Researcher: The target is the putative HTH-type transcriptional regulator YurK: MTMTYRRLTRDGSEPLWMQLMRELRRQIEAGDIAPDQPLPSEAELTDLYGVSRTVVREALRELVQQRMIYKVKGRGAFVAPRKTELRFVGSVSGSADDLRESGRRVTTHTISQALGPADQREAELLQIRVGEPVVRMRRLRRVDGQPWLLVDTALPARLVPGLERAVLENQSLYDVLRRRYGLEPVGADRWIEAVFPEPEDAALLEITTSTPLLGIESVAWLPDGTRFEAYHALHRSDQTRFFVGIR

The starting binder is a nanobody: QVQLVETGGGLVQPGGSLRLSCTASGFISSSSSSNWVRQAPGKGLEWLSGIDDDDGNTYYADSVKGRFTISRDNAKNTLYLQMNSLQPDDTAVYFCAKIIFDDDRPWFRPPKTIWGQGTQVTVSS

In silico complex, binder last:
Amino acid sequence: MTMTYRRLTRDGSEPLWMQLMRELRRQIEAGDIAPDQPLPSEAELTDLYGVSRTVVREALRELVQQRMIYKVKGRGAFVAPRKTELRFVGSVSGSADDLRESGRRVTTHTISQALGPADQREAELLQIRVGEPVVRMRRLRRVDGQPWLLVDTALPARLVPGLERAVLENQSLYDVLRRRYGLEPVGADRWIEAVFPEPEDAALLEITTSTPLLGIESVAWLPDGTRFEAYHALHRSDQTRFFVGIR
Amino acid sequence: QVQLVETGGGLVQPGGSLRLSCTASGFISSSSSSNWVRQAPGKGLEWLSGIDDDDGNTYYADSVKGRFTISRDNAKNTLYLQMNSLQPDDTAVYFCAKIIFDDDRPWFRPPKTIWGQGTQVTVSS
């Protein structure tokens, strides 16, 4: 792989290691070095850019921290595979829309779908009474045949008459809510945390219980403030990262 | 541990009525609701009605609202389901269920449920 080289400046307001890190990142993002391809060695980078070993190591350390590269002992540094970027966390869209926009094949399997009384957590998120009827569902989403997302969703039953009997296989829930019930969110609150799966969830996702996941809890509301949909999703963190733009 | 026993099932003609009873024994310290669920032949479980064990608020599935009435007698530790205007598609095994609202769960999970053995209701002419 041939790297395009740009000179660093020594009298700028920016440290040399940061300039080198940004130049290498630029080359990786431009595709000049493909995923799993090696970067030049530390010695080669020292020679190529005319900087100290310490500068090179600092730049590479930052690229590892940003998950742009990974190191293999005795083999050097390599361009990391790119995770699928999911943008829905900063908007009211759903994760299925993001995956389909990336050109990936998405399928959704309904594991369970039924009426039941709201539990404490559902009642708090949806601002309904404990025991009030909800439609509760568990769905497994696959991307290119691989399990990626396990989601548990609850909606106040009064807002979605008959949803417990609707066929949701391979459908976007938000599309069904919009088309059948006229429900579109104008806002959502989302909480994100690292979690380890329970054994039954790990089996469904085809991972071990020691595999970290990105857990998202979400509640969405209508223009009048009515909370109409709450969910908890387990996303495979080895395949995805979430994007939030802050201006 | 809590045990639930249903009674009152049987054969009834279309348009008829039945009253189901569910007697609970044992103790639950967690918040809970008492519920009726049915399973028609070859079909999945269908939640019908619930009553909050603490405040007594009642809830109904649309499929039975207006025809079925849930109630309880706390002195007898007994849950009732009055079923009116029964039709052949109400034929099912009817289960009493305690649904436990477990505050210790870190995220959404189906609630823990304690089931009775069920009682058969058959609506046939």

How does it sit on the target?

Modeller: The structures and outcomes here are all computed, so treat them as plausible guesses rather than measurements. Residues are numbered sequentially along each chain, not by an antibody scheme.

The binder's framework residue Trp47 lies on target Leu115, Gly116, Pro117 and Pro133, while CDR2 meets the stretch from Arg129 to Pro133. CDR3 reaches from target Pro117 and Asp119 to a helix and strands carrying Leu125 and His232, and to a charged patch around Asp201. This design is our first baseline.

Researcher: Binder Arg105, in CDR3, forms a salt bridge with target Asp119. What does Arg105 to His do?

Modeller: The modelled interface deteriorates, so arginine stays. Histidine cannot be placed reliably, but being shorter and mostly uncharged, it probably cannot maintain the bridge.

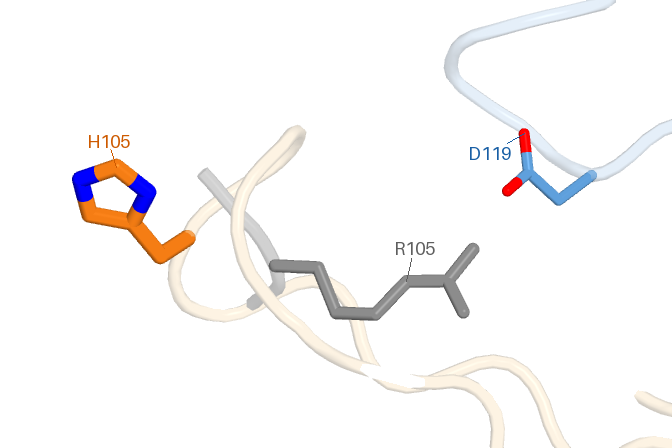
Arg105 to His overlaid on the baseline pose, with the old side chain gray, the new one orange and target Asp119 blue. These views use one predicted model apiece and draw its polar contacts as dashes; the text follows the consensus of the predictions, so the two can differ.

Researcher: Binder Arg109, also in CDR3, pairs with target Asp201 but sits near the positive Arg138. What about Arg109 to Asp?

Modeller: That makes the modelled interface deteriorate, and the edit is dropped. The pose is uncertain, though repulsion from Asp201 may outweigh any attraction to Arg138.

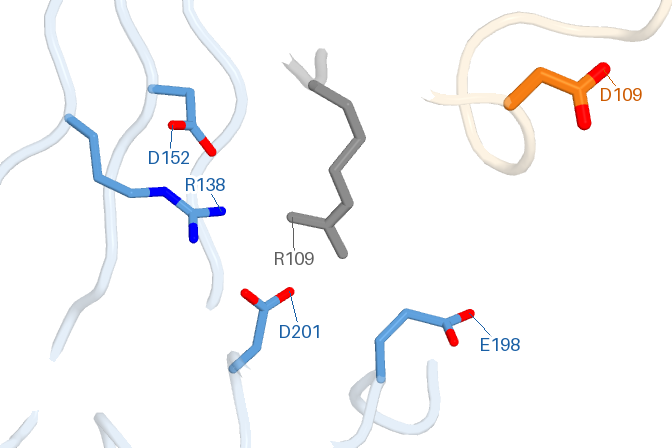
Arg109 to Asp overlaid on the baseline pose, with target Arg138, Asp152, Glu198 and Asp201.

Researcher: The next step combines Trp107 to Leu with Arg109 to Ala. The CDR3 tryptophan rests on target Val195 and His232, and the arginine has its bridge to Asp201.

Modeller: Together they worsen the modelled interface, and neither is kept. No dependable pose emerges. Losing a broad ring or a charge could each matter, and this step cannot separate them.

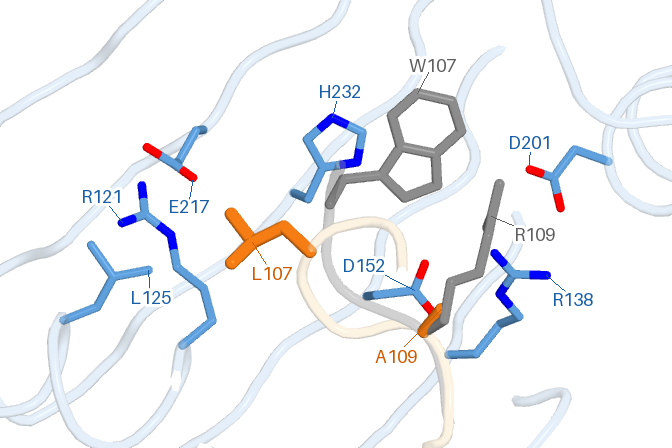
Trp107 to Leu and Arg109 to Ala, with target residues including Asp201, Glu217 and His232.

Researcher: In CDR2, Tyr59 hydrogen-bonds to target Arg129 and lies against Gly131, Glu132 and Pro133. How does Tyr59 to Val fare?

Modeller: The modelled interface deteriorates and the baseline stands. Valine's contacts are unclear, but a short, branched side chain presumably covers less of that stretch than a ring does.

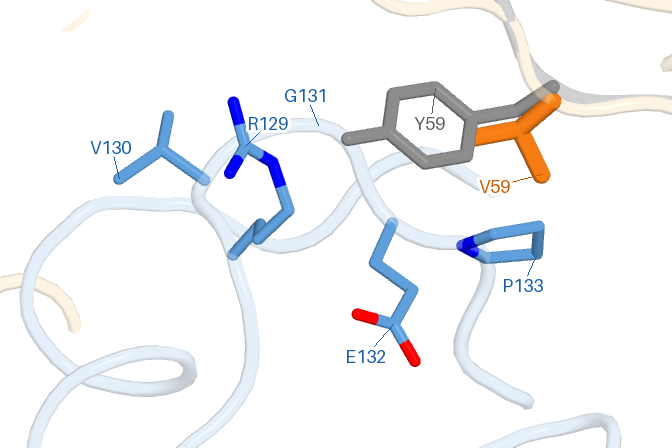
Tyr59 to Val overlaid on the baseline pose, with target Arg129 through Pro133.

Researcher: And Phe108 to Val? That CDR3 ring nestles among target Arg121, Glu122, Leu125, Asp152, Ala154, Ala230, Tyr231 and His232.

Modeller: Phenylalanine stays, because the modelled interface deteriorates. With no trustworthy pose, I can only infer that valine underfills the space between helix and strands.

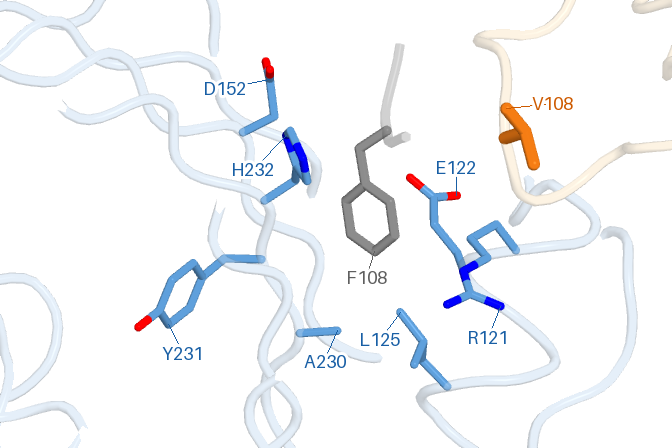
Phe108 to Val overlaid on the baseline pose, with target residues including Leu125, Tyr231 and His232.

Researcher: Binder Asp55, in CDR2, makes a salt bridge with target Arg129. What follows from Asp55 to Ser?

Modeller: A poorer modelled interface, so the edit is set aside. Serine's placement is unresolved, but removing the charge that pairs with Arg129 is the likely cost.

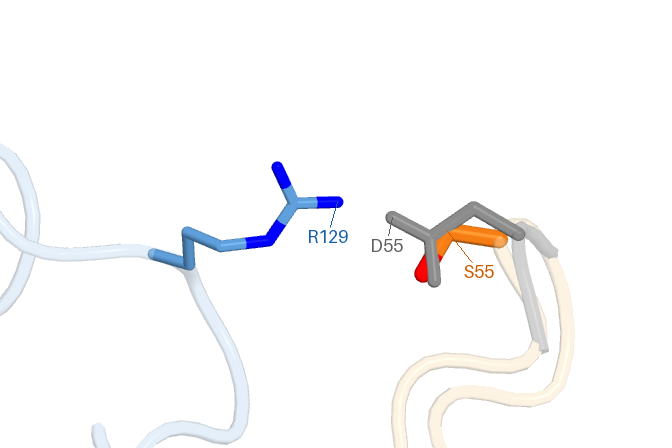
Asp55 to Ser overlaid on the baseline pose, with target Arg129.

Researcher: Back at binder Tyr59, with its hydrogen bond to target Arg129 and its ring against Gly131 through Pro133, what does Tyr59 to Phe give?

Modeller: The modelled interface improves, and this becomes the baseline. Phenylalanine loses the hydrogen bond but keeps the packing. Taken with valine, that suggests the ring is what matters, although the contacts don't explain why removing the hydroxyl helps.

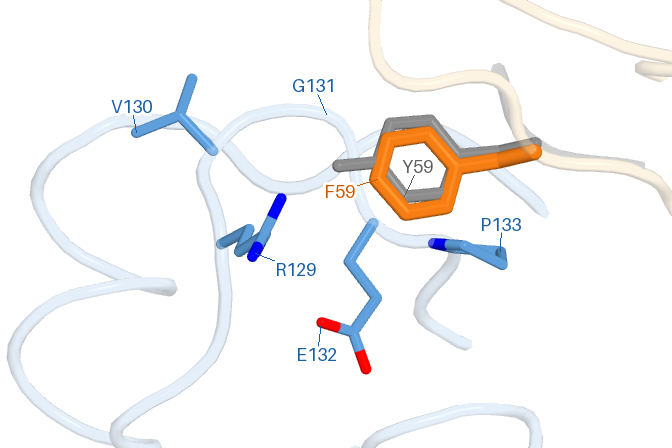
Tyr59 to Phe, with target Arg129 through Pro133.

Researcher: In this baseline, CDR3's Phe101 touches target Ala118, Asp119 and Val130. What about Phe101 to His?

Modeller: The modelled interface is essentially unchanged, and the baseline keeps phenylalanine. Histidine contacts only Val130, so a smaller, more polar ring seems tolerable here.

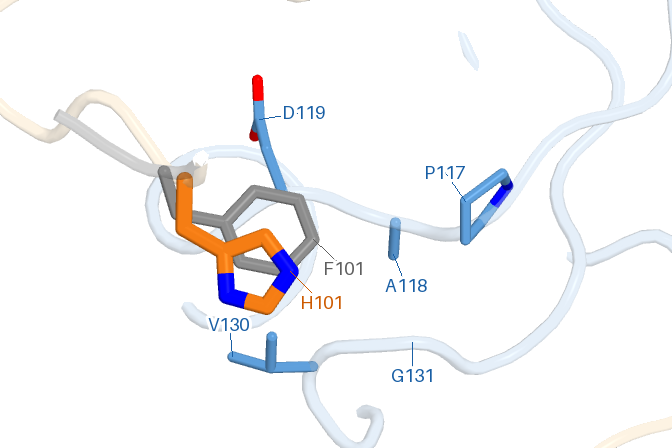
Phe101 to His, with target residues including Ala118, Asp119 and Val130.

Researcher: Binder Arg109 now bridges to target Asp152 and Asp201 while lying against Arg138. How does Arg109 to Lys compare?

Modeller: The modelled interface deteriorates sharply, so arginine remains. Lysine has no reliable placement. Positive charge alone appears insufficient, perhaps because arginine's flat, branched tip can span both aspartates in a way lysine's amine cannot.

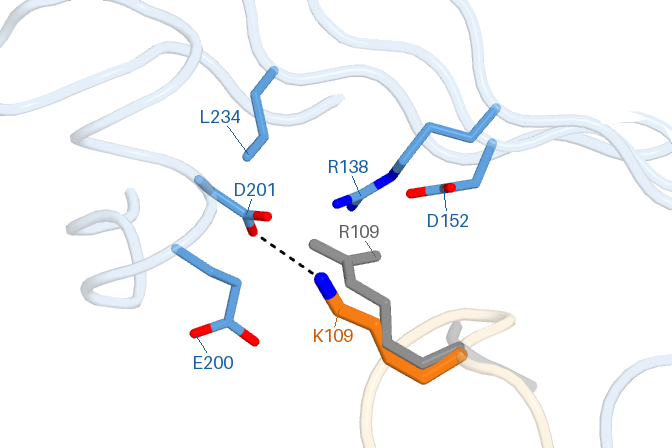
Arg109 to Lys, with target residues including Arg138, Asp152 and Asp201.

Researcher: Next come Ile99 to Met and Phe101 to Trp together. In CDR3, the isoleucine sits on target Pro117, and the phenylalanine on Ala118, Asp119 and Val130.

Modeller: This pair brings a large deterioration in the modelled interface, and neither carries forward. The pose is uncertain. A longer chain and a bulkier ring may crowd this surface, but either edit could be responsible.

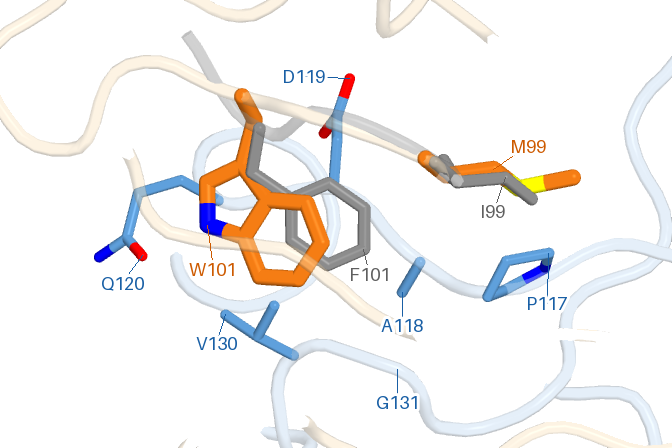
Ile99 to Met and Phe101 to Trp overlaid on the baseline pose, with target Pro117 through Gln120, Val130 and Gly131.

Researcher: Binder Asn57, in CDR2, only grazes target Arg129. What happens with Asn57 to Asp?

Modeller: The modelled interface deteriorates, leaving the baseline as it is. Yet aspartate forms a salt bridge with Arg129, and binder Pro111 gains contact with target Arg136. Those gains don't explain the result. Possibly another negative charge is unfavorable in an already acidic loop.

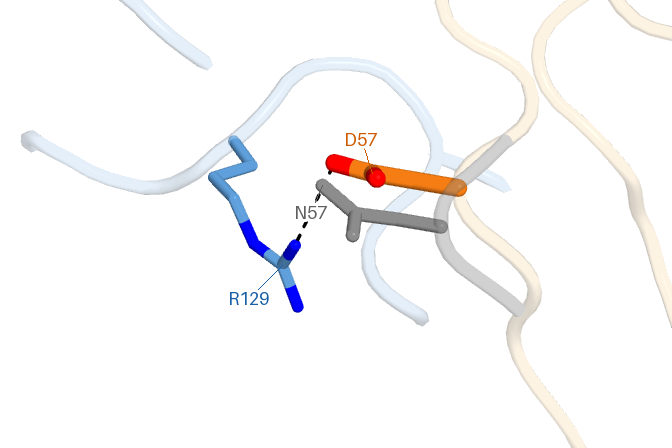
Asn57 to Asp, with target Arg129.

Researcher: In the same loop, Asp52 just brushes target Val130. What about Asp52 to Ser?

Modeller: Here the modelled interface improves, and Ser52 joins Phe59 in the baseline. Serine makes no consistent target contact, so the benefit may come from removing an unpaired charge beside hydrophobic Val130, or from easing repulsion within the loop.

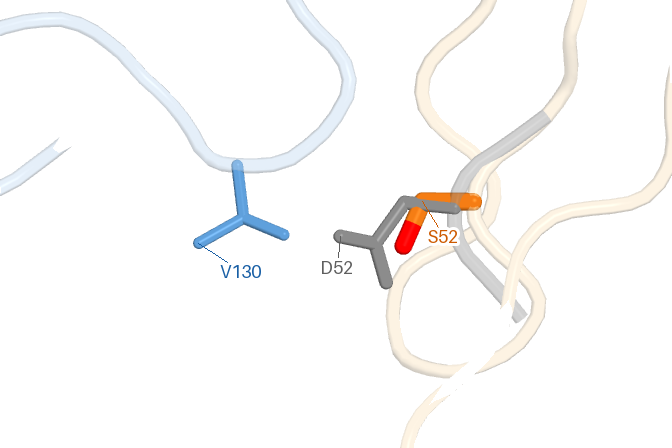
Asp52 to Ser, with target Val130.

Researcher: Binder Trp107 now lies on target Glu217 and His232, with its neighbor Phe108 still against Leu125, Ala154, Tyr231 and nearby residues. What do Trp107 to Glu and Phe108 to Gln do together?

Modeller: The modelled interface deteriorates badly, and both rings stay. Neither replacement can be located with confidence. Polar side chains probably sacrifice the aromatic packing, and glutamate may repel Glu217, but their separate effects are unknown.

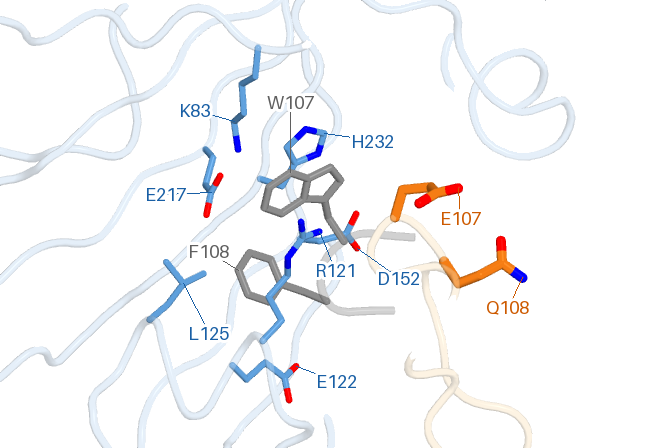
Trp107 to Glu and Phe108 to Gln overlaid on the baseline pose, with target residues including Leu125, Glu217 and His232.

Researcher: What about Asn57 to Ser with Phe101 to His? The binder's asparagine hardly reaches target Arg129, while its phenylalanine covers Pro117, Ala118, Asp119 and Val130.

Modeller: The modelled interface improves greatly, and both edits enter the baseline. Ser57 hydrogen-bonds to target Arg129, and His101 rests against target Gln120 and hydrogen-bonds to it. Elsewhere in the binder, Ser32 gains a hydrogen bond to Gln120, Ser52 gains one to the backbone of target Val130, and Asp54 settles against that valine.

The spread of new contacts suggests the loops seat differently. Histidine alone made little difference on an earlier baseline, and Ser57 has no separate test, so neither gets sole credit.

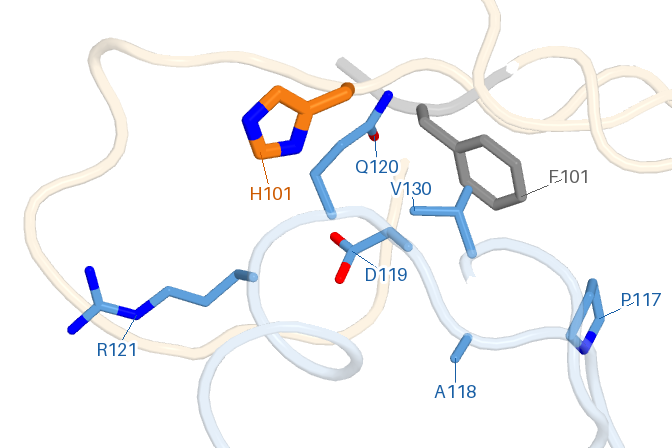
Phe101 to His, with target Pro117 through Arg121 and Val130.

Researcher: With binder His101 touching and hydrogen-bonding to target Gln120, what does His101 to Tyr do?

Modeller: It causes a steep deterioration of the modelled interface, so histidine is retained. Tyrosine lies on target Asp119 and Val130 instead of Gln120, and the contacts just gained by binder Ser32, Ser52 and Asp54 disappear. In this setting, histidine's compact, polar ring seems to permit a fit that the larger ring disrupts.

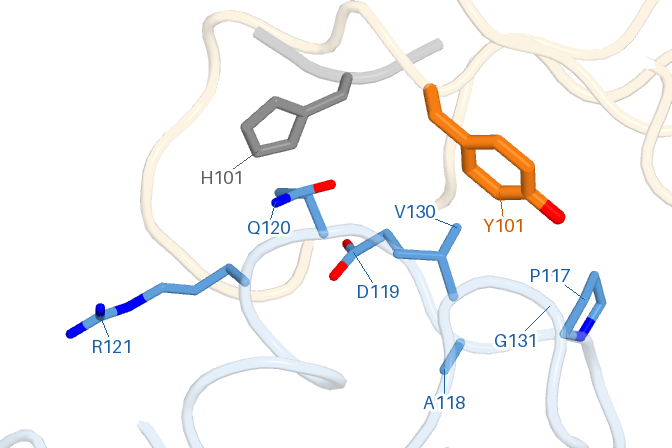
His101 to Tyr, with target residues including Asp119, Gln120 and Val130.

Researcher: Which design comes out best overall?

Modeller: The one carrying Asp52 to Ser, Asn57 to Ser, Tyr59 to Phe and Phe101 to His. Its interface is confidently predicted and much improved over the start.

Its sequence is: QVQLVETGGGLVQPGGSLRLSCTASGFISSSSSSNWVRQAPGKGLEWLSGISDDDGSTFYADSVKGRFTISRDNAKNTLYLQMNSLQPDDTAVYFCAKIIHDDDRPWFRPPKTIWGQGTQVTVSS

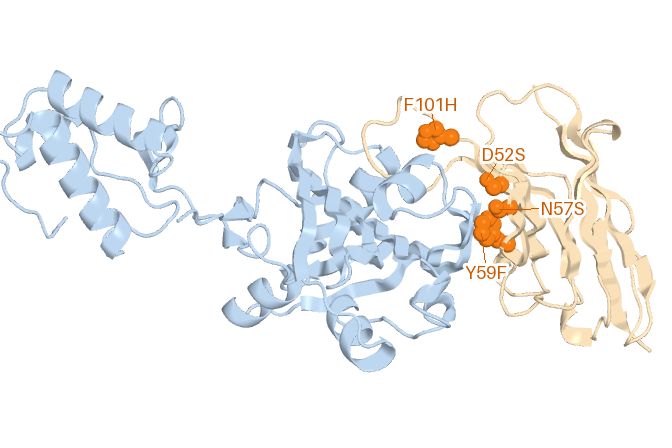
The whole final complex, with the target pale blue, the binder pale orange and side chains that differ from the start as orange spheres.

Researcher: So what does this target want from a binder?

Modeller: In CDR3, the predictions favor Arg105 facing target Asp119, Arg109 spanning target Asp152 and Asp201, and Phe108 filling the space by target Leu125 and Tyr231. Binder Trp47, Ile99 and Trp107 add packing, though no step isolates their contributions.

In CDR2, they favor a plain aromatic ring at 59 and a small, neutral serine at 52. They also favor Ser57 together with CDR3's His101, hydrogen-bonding to target Arg129 and Gln120 respectively. Binder Asp55 is preferred to serine in the starting design, although its salt bridge is absent from the final model.

The predictions argue against shrinking the rings at binder positions 59 and 108 to valine, replacing His101 with tyrosine, adding a negative charge at 57, or giving up either arginine, even for lysine at 109.